The target is an ANTAR domain-containing protein from Actinomycetes.

Target sequence: MNDDDQEFVEHWCMQVGTRAVSGSPLLGLAGLCLGHTARRFGHLSDEALALAQSLAARAEVDPSDVDGRALDGLDDVRSFLHLW

Starting antibody Fv, with the heavy and light chains each numbered sequentially: VH: EVQLQESGPSLVKPSQTLSLTCSVTGDSRESDSTSWIRKFPGNKLEYMGYINYFGIANYHPSLKSRISITRDTSKNQYYLQLNSVTTEDTATYYCARGRAKYWGQGTSVTVSS VL: DIVLTQSPATLSVTPGDSVSLSCRASQSVGNSLHWYQQKSHESPRLLIKYAKYLSSGIPSRFSGSGSGTDFTLSINSVETEDFGMYFCQQDYRGPPTFGGGTKLEIK

Computed backbone of the complex, before any changes:
Amino acid sequence: MNDDDQEFVEHWCMQVGTRAVSGSPLLGLAGLCLGHTARRFGHLSDEALALAQSLAARAEVDPSDVDGRALDGLDDVRSFLHLW
Amino acid sequence: EVQLQESGPSLVKPSQTLSLTCSVTGDSRESDSTSWIRKFPGNKLEYMGYINYFGIANYHPSLKSRISITRDTSKNQYYLQLNSVTTEDTATYYCARGRAKYWGQGTSVTVSS
Amino acid sequence: DIVLTQSPATLSVTPGDSVSLSCRASQSVGNSLHWYQQKSHESPRLLIKYAKYLSSGIPSRFSGSGSGTDFTLSINSVETEDFGMYFCQQDYRGPPTFGGGTKLEIK
């Protein structure tokens, strides 16, 4: 696993997570994938971290907007990056 | 509908280990983290740490050398262990879930000789 | 750690007054700022999540505003059950931290 793989995954998550329409399952998936990325690589860019936080906040406020996988994703980000 | 209840001793002597249990009942999101939070005399709240659904814990840096948060998923219980307590650890201790939406009623712990 | 400074420390009001409580963060927390009420001998109660969204069961006289570093909790027409402590809390970065609280008391 190398830096190119992480950059590719983060880029995909950023594209999907910022562009998918409200209610799309891709929003929850993008959040979850950022969690898996943090678990695997031990690091996220500041932009990816901000997206994970944003998707989780939307899911907490309205689960029909972003599904709960975004909450799971943020939990992973915080745990594996030792952030909170 | 999730319910949390803290239990443990109300009095602990300095240098001993404080051990508390959080019992969780009712519907709860499986992936949710369980946190320990304490309130000191004078209304100061401190987030002590959490344990996630993978069983990975994260601790406040000031407590990291003497805190342990663990769980038993078969009993749906979460445990706080705080070593080498002093009178400064006198507080009401809470467990919480749902990113601190659901709180237990709290348990008062006094550290005194 | 992100420091949350609440002001005033104590706010004395008569029921029916409208009030605002301030929370200021030492660095930006985006919208990841939450408000709790704690009455004597009770656990904290979540009032508002993400700066402005009322938690379920919270009366509409409570509202929140702000983003970044400056946040406000407003209570329109304080009722007798509203007296107690109010805390802000961030979970944006680093350990979650709480403000020192504002005591809302009867004048």

Every structure and binding outcome here comes from computation, not from measurement.

The first step mutates heavy N to Y at position 58, in CDR-H2. Once this mutation is made, the binder is predicted to grip the target more loosely than the starting design does. The asparagine lies against target W84, while the tyrosine variant cannot be placed reliably on the target. The larger ring may crowd the site, and the starting design remains the current lead.

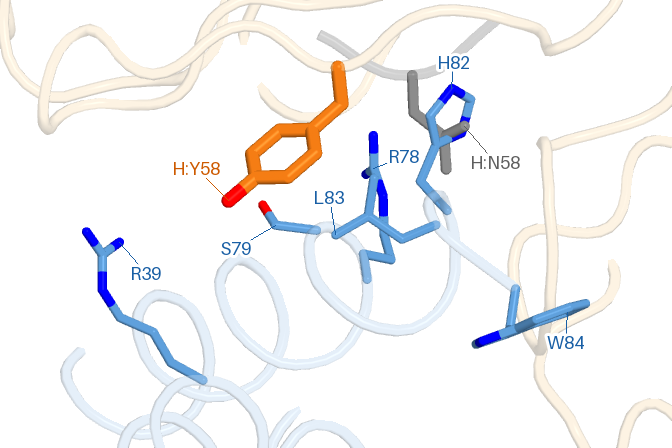
Heavy N to Y at position 58 near target S79, H82, L83 and W84, with the old side chain in gray, the new one in orange and target residues in blue. Only one of the repeated predictions is pictured each time, with dashes for its possible hydrogen bonds; a bond that most other predictions lack is treated as absent in the text.

With light Y to E at position 50, in CDR-L2, the binder is expected to bind far worse. The tyrosine rests on target A57 and E60 and hydrogen-bonds to E60. The variant has no dependable pose, but glutamate would remove the ring and bring a negative charge toward an acidic residue. The mutation is dropped.

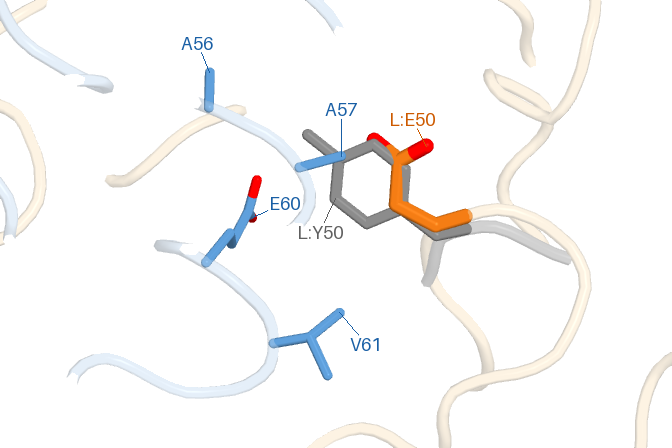
Light Y to E at position 50, laid onto the earlier design's pose, with target A56, A57, E60 and V61.

Heavy R to I at position 99, in CDR-H3, shifts predicted binding sharply for the worse. The arginine forms salt bridges with target E60 and D75, although it also lies near the positive target R78. Isoleucine cannot pair with either acid, which may explain why no clear binding arrangement emerges. Arginine stays.

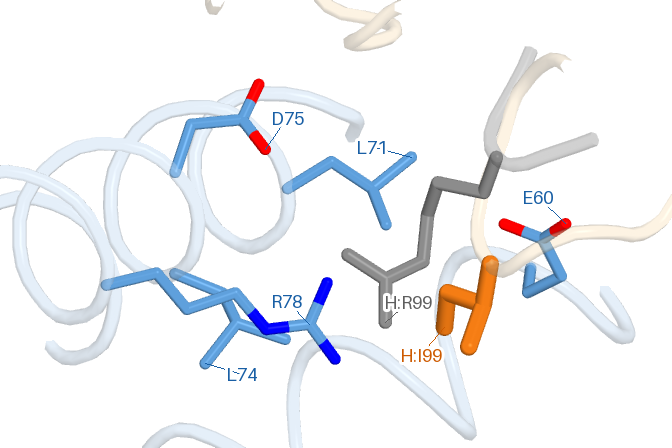
Heavy R to I at position 99, with target E60, D75 and R78.

The binder with heavy R to Q at position 99 is a much weaker predicted hit than the current lead. Glutamine is polar and flexible, yet its variant also lacks a trustworthy pose. The failure of both neutral replacements suggests that arginine's charge and reach matter here, so the lead is unchanged.

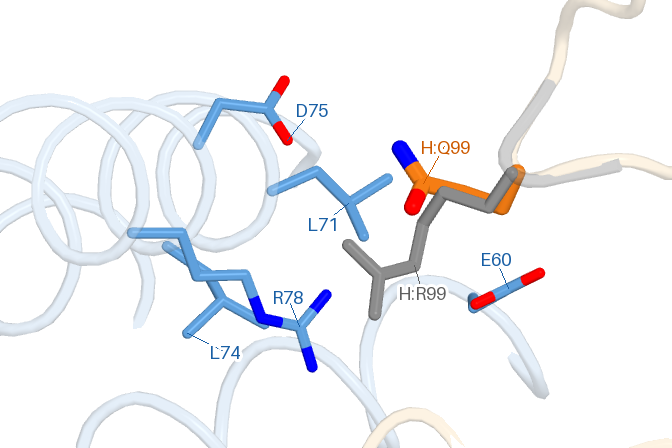
Heavy R to Q at position 99, laid onto the earlier design's pose, with target E60, D75 and R78.

Relative to the current lead, heavy N to H at position 58 is predicted to bind about the same. Histidine gives up the contact with target W84, but packs against target S79 and hydrogen-bonds to it and to the backbone of L83. Heavy N52, I56 and R99 also gain packing. Histidine may fit where tyrosine does not because it is smaller, but an even trade is not carried forward.

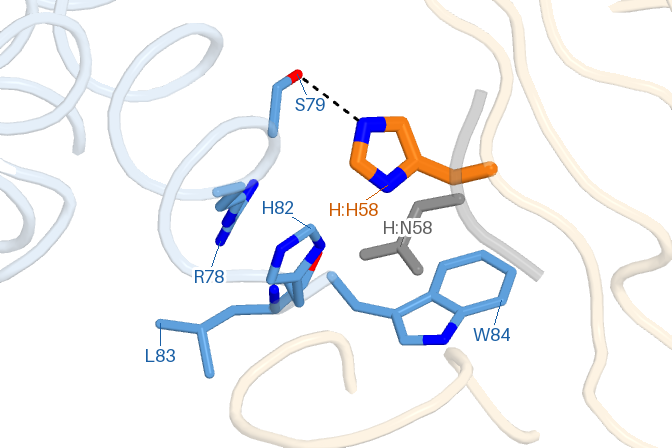
Heavy N to H at position 58, with target S79, L83 and W84.

If light Y to H at position 53 is applied, predicted binding goes down. This CDR-L2 tyrosine covers target V61, and the histidine variant's placement is uncertain. A smaller, more polar ring is probably a poorer partner for valine, and the tyrosine is retained.

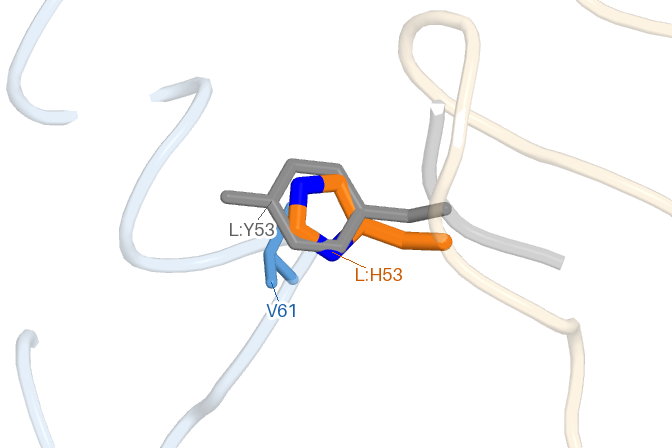
Light Y to H at position 53, with target V61.

Once light Y to S at position 50 is made, the modelled grip is far looser than that of the current lead, and the mutation is rejected. No reliable pose is found. Serine keeps a hydroxyl but is too short to reproduce tyrosine's contacts with target A57 and E60. Since serine is neutral, charge repulsion cannot be the whole explanation for losses at this position.

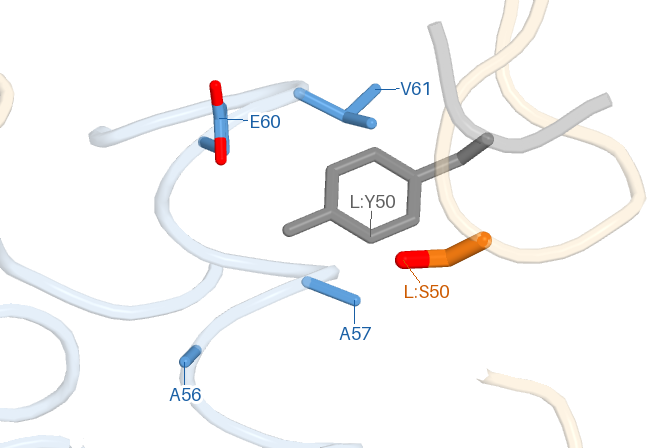
Light Y to S at position 50, with target A56, A57, E60 and V61.

With light G to A at position 94, in CDR-L3, the binder is expected to bind far worse. The glycine only grazes target W84, and the alanine variant yields no convincing pose, so contacts do not explain the loss. The loop may need a backbone shape that glycine permits, or may lack room for a methyl group. Glycine stays.

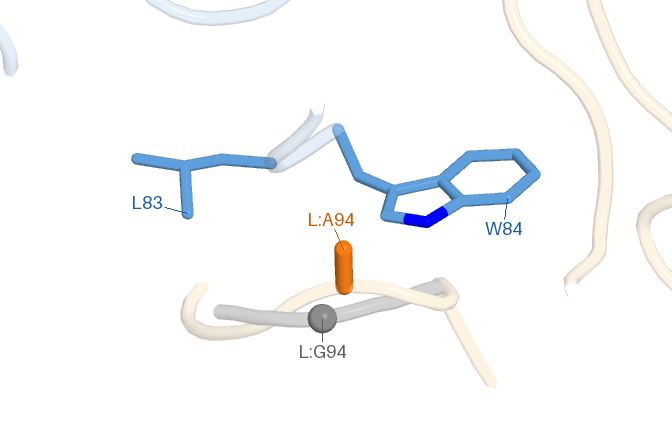
Light G to A at position 94, laid onto the earlier design's pose, with target L83 and W84.

Heavy Y to K at position 53, in CDR-H2, shifts predicted binding strongly for the better. The tyrosine hardly reaches target D76, whereas lysine forms a salt bridge with it. A flexible, positive side chain appears to suit this acidic stretch of helix much better than an underused ring. This variant becomes the current lead.

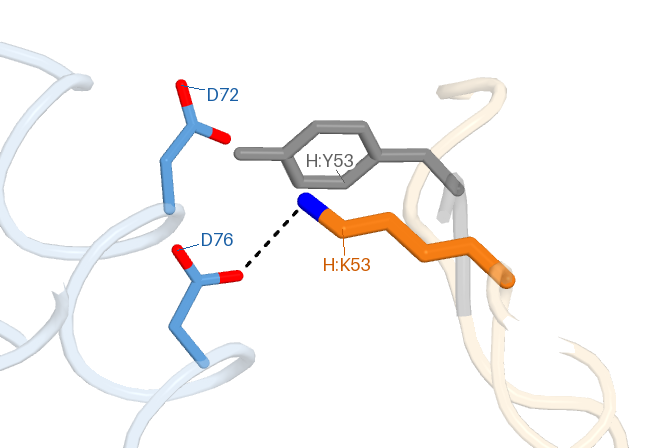
Heavy Y to K at position 53, with target D72 and D76.

The binder with light S to H at position 32, in CDR-L1, is a stronger predicted hit than the current lead. Serine makes no consistent contact, but histidine reaches far enough to pack on target Q53. Light Y92 also gains packing on that glutamine, and light R93 gains a salt bridge with target D46 and packing on L49. These gains seem to outweigh the loss of a salt bridge from heavy R29 to target D75 and a hydrogen bond from light K49 to the target E60 backbone. The new lead carries both heavy K53 and light H32.

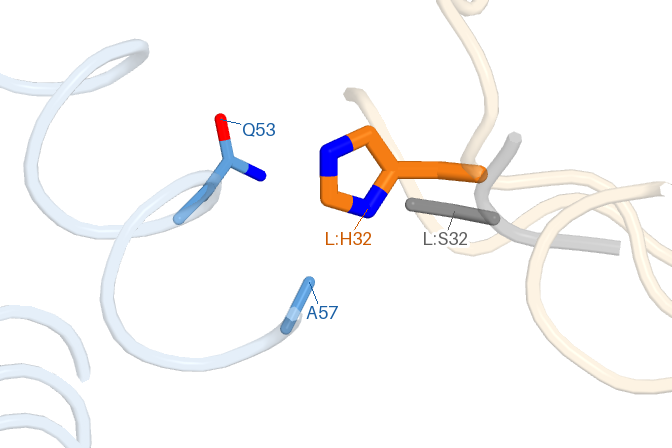
Light S to H at position 32, with target Q53 and A57.

Relative to the current lead, light P to W at position 96, in CDR-L3, is predicted to bind far worse. Proline packs on target W84, and tryptophan touches both W84 and R78. However, heavy R99 loses its packing on target R78, heavy F54 loses its packing on target S79, and other heavy-chain contacts rearrange. The bulky ring probably disturbs its neighbors more than its added contact repays, so proline is kept.

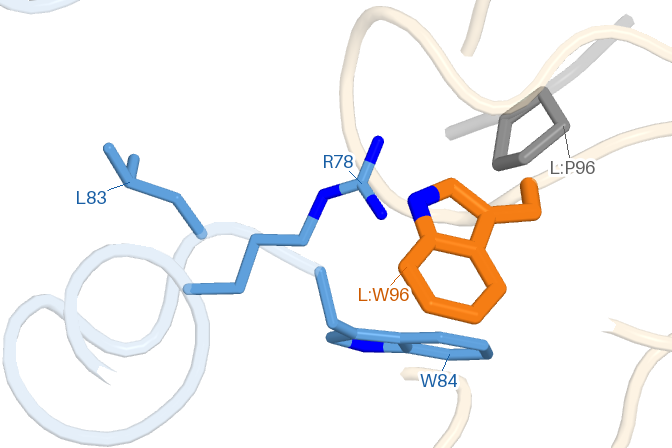
Light P to W at position 96, with target R78, L83 and W84.

If heavy R to I at position 99 is applied to the current lead, predicted binding goes down, though less steeply than it does in the starting design. Here the arginine no longer shows its salt bridges and instead packs on target R78 despite their like charges. Isoleucine only brushes R78. Lost packing seems to cost more than relief from repulsion gains, and arginine again stays.

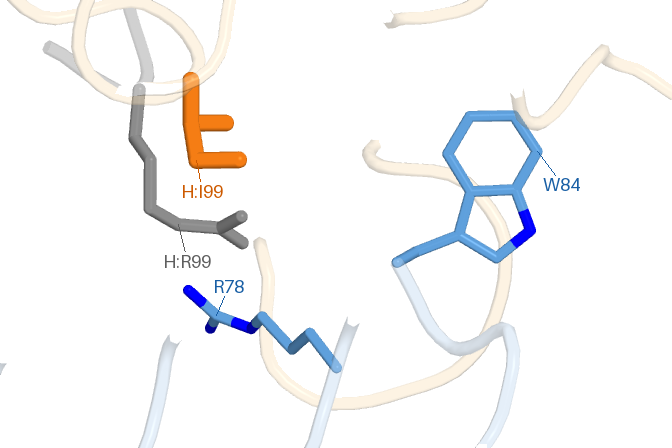
Heavy R to I at position 99, with target R78 and W84.

Once light Y to G at position 53 is made, the binder is predicted to hold the target far more loosely. Glycine loses the contact with target V61. The hydrogen bond from light Y50 to target E60 and the salt bridge from light R93 to target D46 also disappear, and new packing by heavy I56 and light K49 does not compensate. As with histidine, the result suggests that the full tyrosine ring matters, and the lead keeps it.

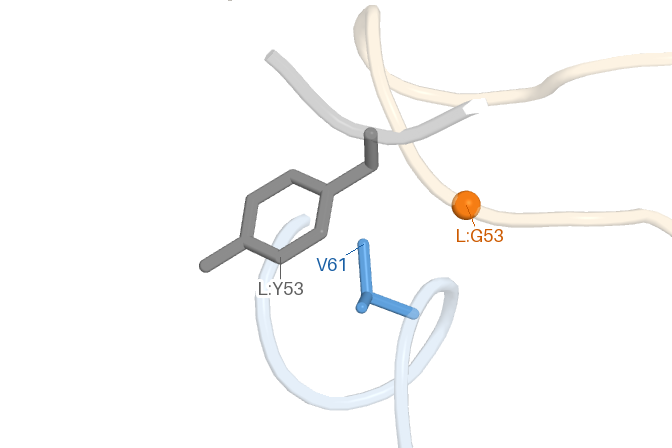
Light Y to G at position 53, with target V61.

With heavy F to Y at position 54, in CDR-H2, the binder is expected to bind about equally well. Phenylalanine packs on target S79. Tyrosine keeps that contact, adds packing on target D76 and F80, and hydrogen-bonds to D76. The extra contacts bring no clear benefit, perhaps because the new bond merely replaces bonds to water. The lead is unchanged.

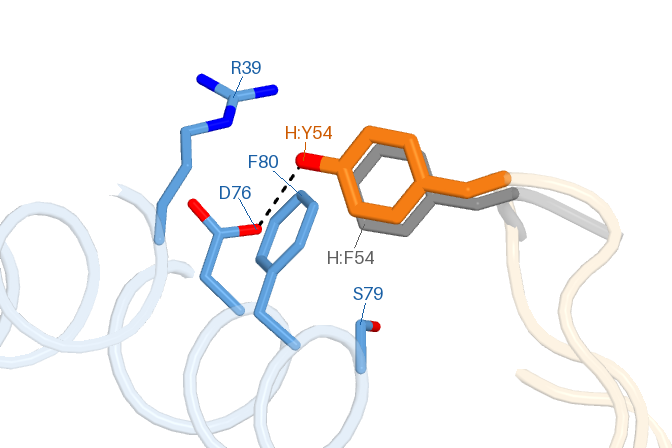
Heavy F to Y at position 54, with target D76, S79 and F80.

Light Y to L at position 92, in CDR-L3, shifts predicted binding unfavorably. The tyrosine packs on target Q53 and hydrogen-bonds to it through its own backbone, whereas leucine scarcely meets it. Neighboring light R93 also loses its hold on target D46, L49 and Q53, although light K49 regains its bond to the target E60 backbone. The ring may help position this part of the loop, and it is retained.

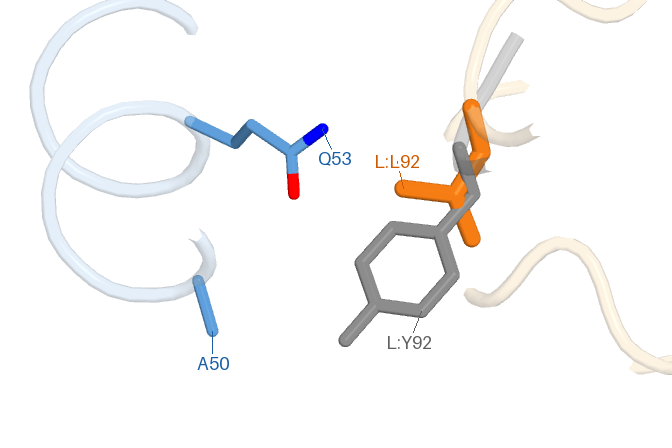
Light Y to L at position 92, with target A50 and Q53.

The binder with light R to H at position 93 is a weaker predicted hit than the current lead. Arginine forms a salt bridge with target D46, lies along L49 and hydrogen-bonds to Q53. Histidine, shorter and mostly uncharged, maintains none of these contacts, which likely accounts for the decline. The mutation is set aside.

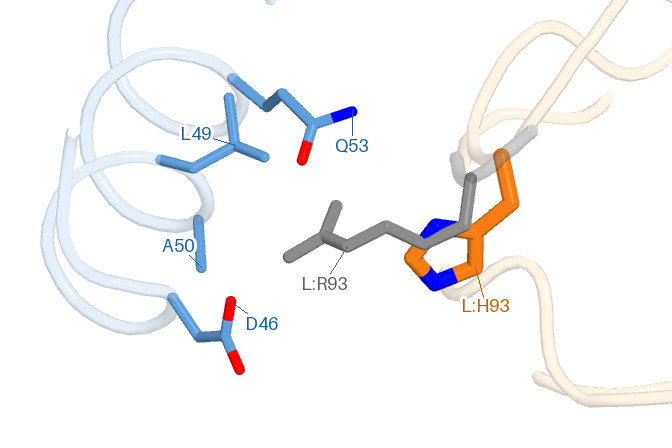
Light R to H at position 93, with target D46, L49 and Q53.

Relative to the current lead, light P to L at position 95, in CDR-L3, is predicted to bind far worse. Proline sits against target W84, while leucine makes only glancing contact. A new hydrogen bond from the light D91 backbone to target R78 does not offset this. Proline probably supplies both a packing surface and a constrained loop shape, and it stays.

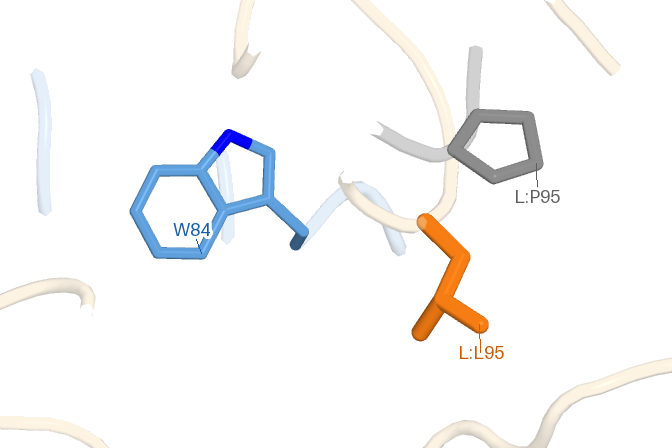
Light P to L at position 95, with target W84.

If light Y to D at position 50 is applied, predicted binding drops steeply. In the current lead, the tyrosine spans target A57, E60 and V61 and hydrogen-bonds to E60. The aspartate variant cannot be placed with confidence and is rejected. Glutamate, serine and aspartate all remove the aromatic ring, making that the likeliest shared cause.

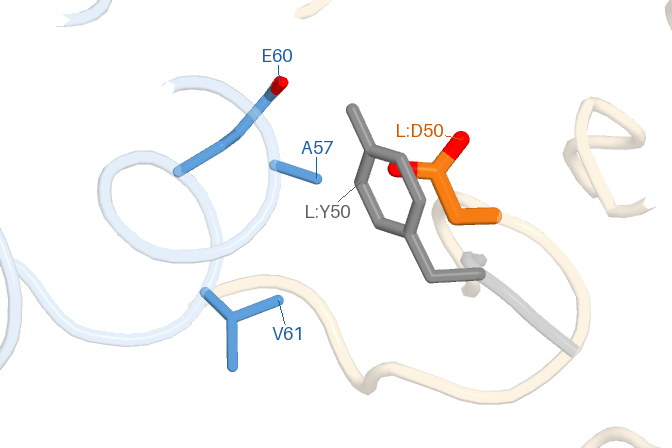
Light Y to D at position 50, with target A57, E60 and V61.

The best design overall combines heavy Y to K at position 53 with light S to H at position 32. It is predicted to bind far better than the starting design, and its interface is modelled with moderate confidence. The salt bridge from heavy K53 to target D76 is not among the contacts in this final model, so that particular pairing remains tentative.

Final sequence: VH: EVQLQESGPSLVKPSQTLSLTCSVTGDSRESDSTSWIRKFPGNKLEYMGYINKFGIANYHPSLKSRISITRDTSKNQYYLQLNSVTTEDTATYYCARGRAKYWGQGTSVTVSS VL: DIVLTQSPATLSVTPGDSVSLSCRASQSVGNHLHWYQQKSHESPRLLIKYAKYLSSGIPSRFSGSGSGTDFTLSINSVETEDFGMYFCQQDYRGPPTFGGGTKLEIK

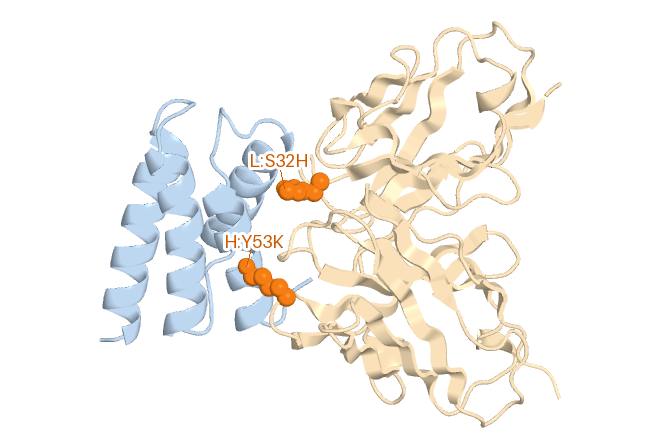
The final complex, with the target in pale blue, the binder in pale orange and the side chains that differ from the start as orange spheres.

Along the target helix from D46 to V61, the predictions favor rings backed by a long positive side chain. Tyrosines at light 50 and 53 cover target A57, E60 and V61. Histidine at light 32 and tyrosine at light 92 pack on target Q53, while arginine at light 93 reaches target D46 and L49.

Around target D75 to S79, they favor lysine at heavy 53 and arginine at heavy 99, with either phenylalanine or tyrosine at heavy 54. Target W84 is best met by the prolines at light 95 and 96, preceded by glycine at light 94 and supported by heavy Y47 and Y50. A modestly sized polar residue at heavy 58, asparagine or histidine, can bond to the nearby target backbone.

The predictions argue against shrinking the light-chain tyrosines, putting an acid at light 50, replacing either arginine with a shorter neutral residue, or adding bulk around target W84. Additional contacts alone are no assurance of better predicted binding, especially when they displace those of neighboring residues.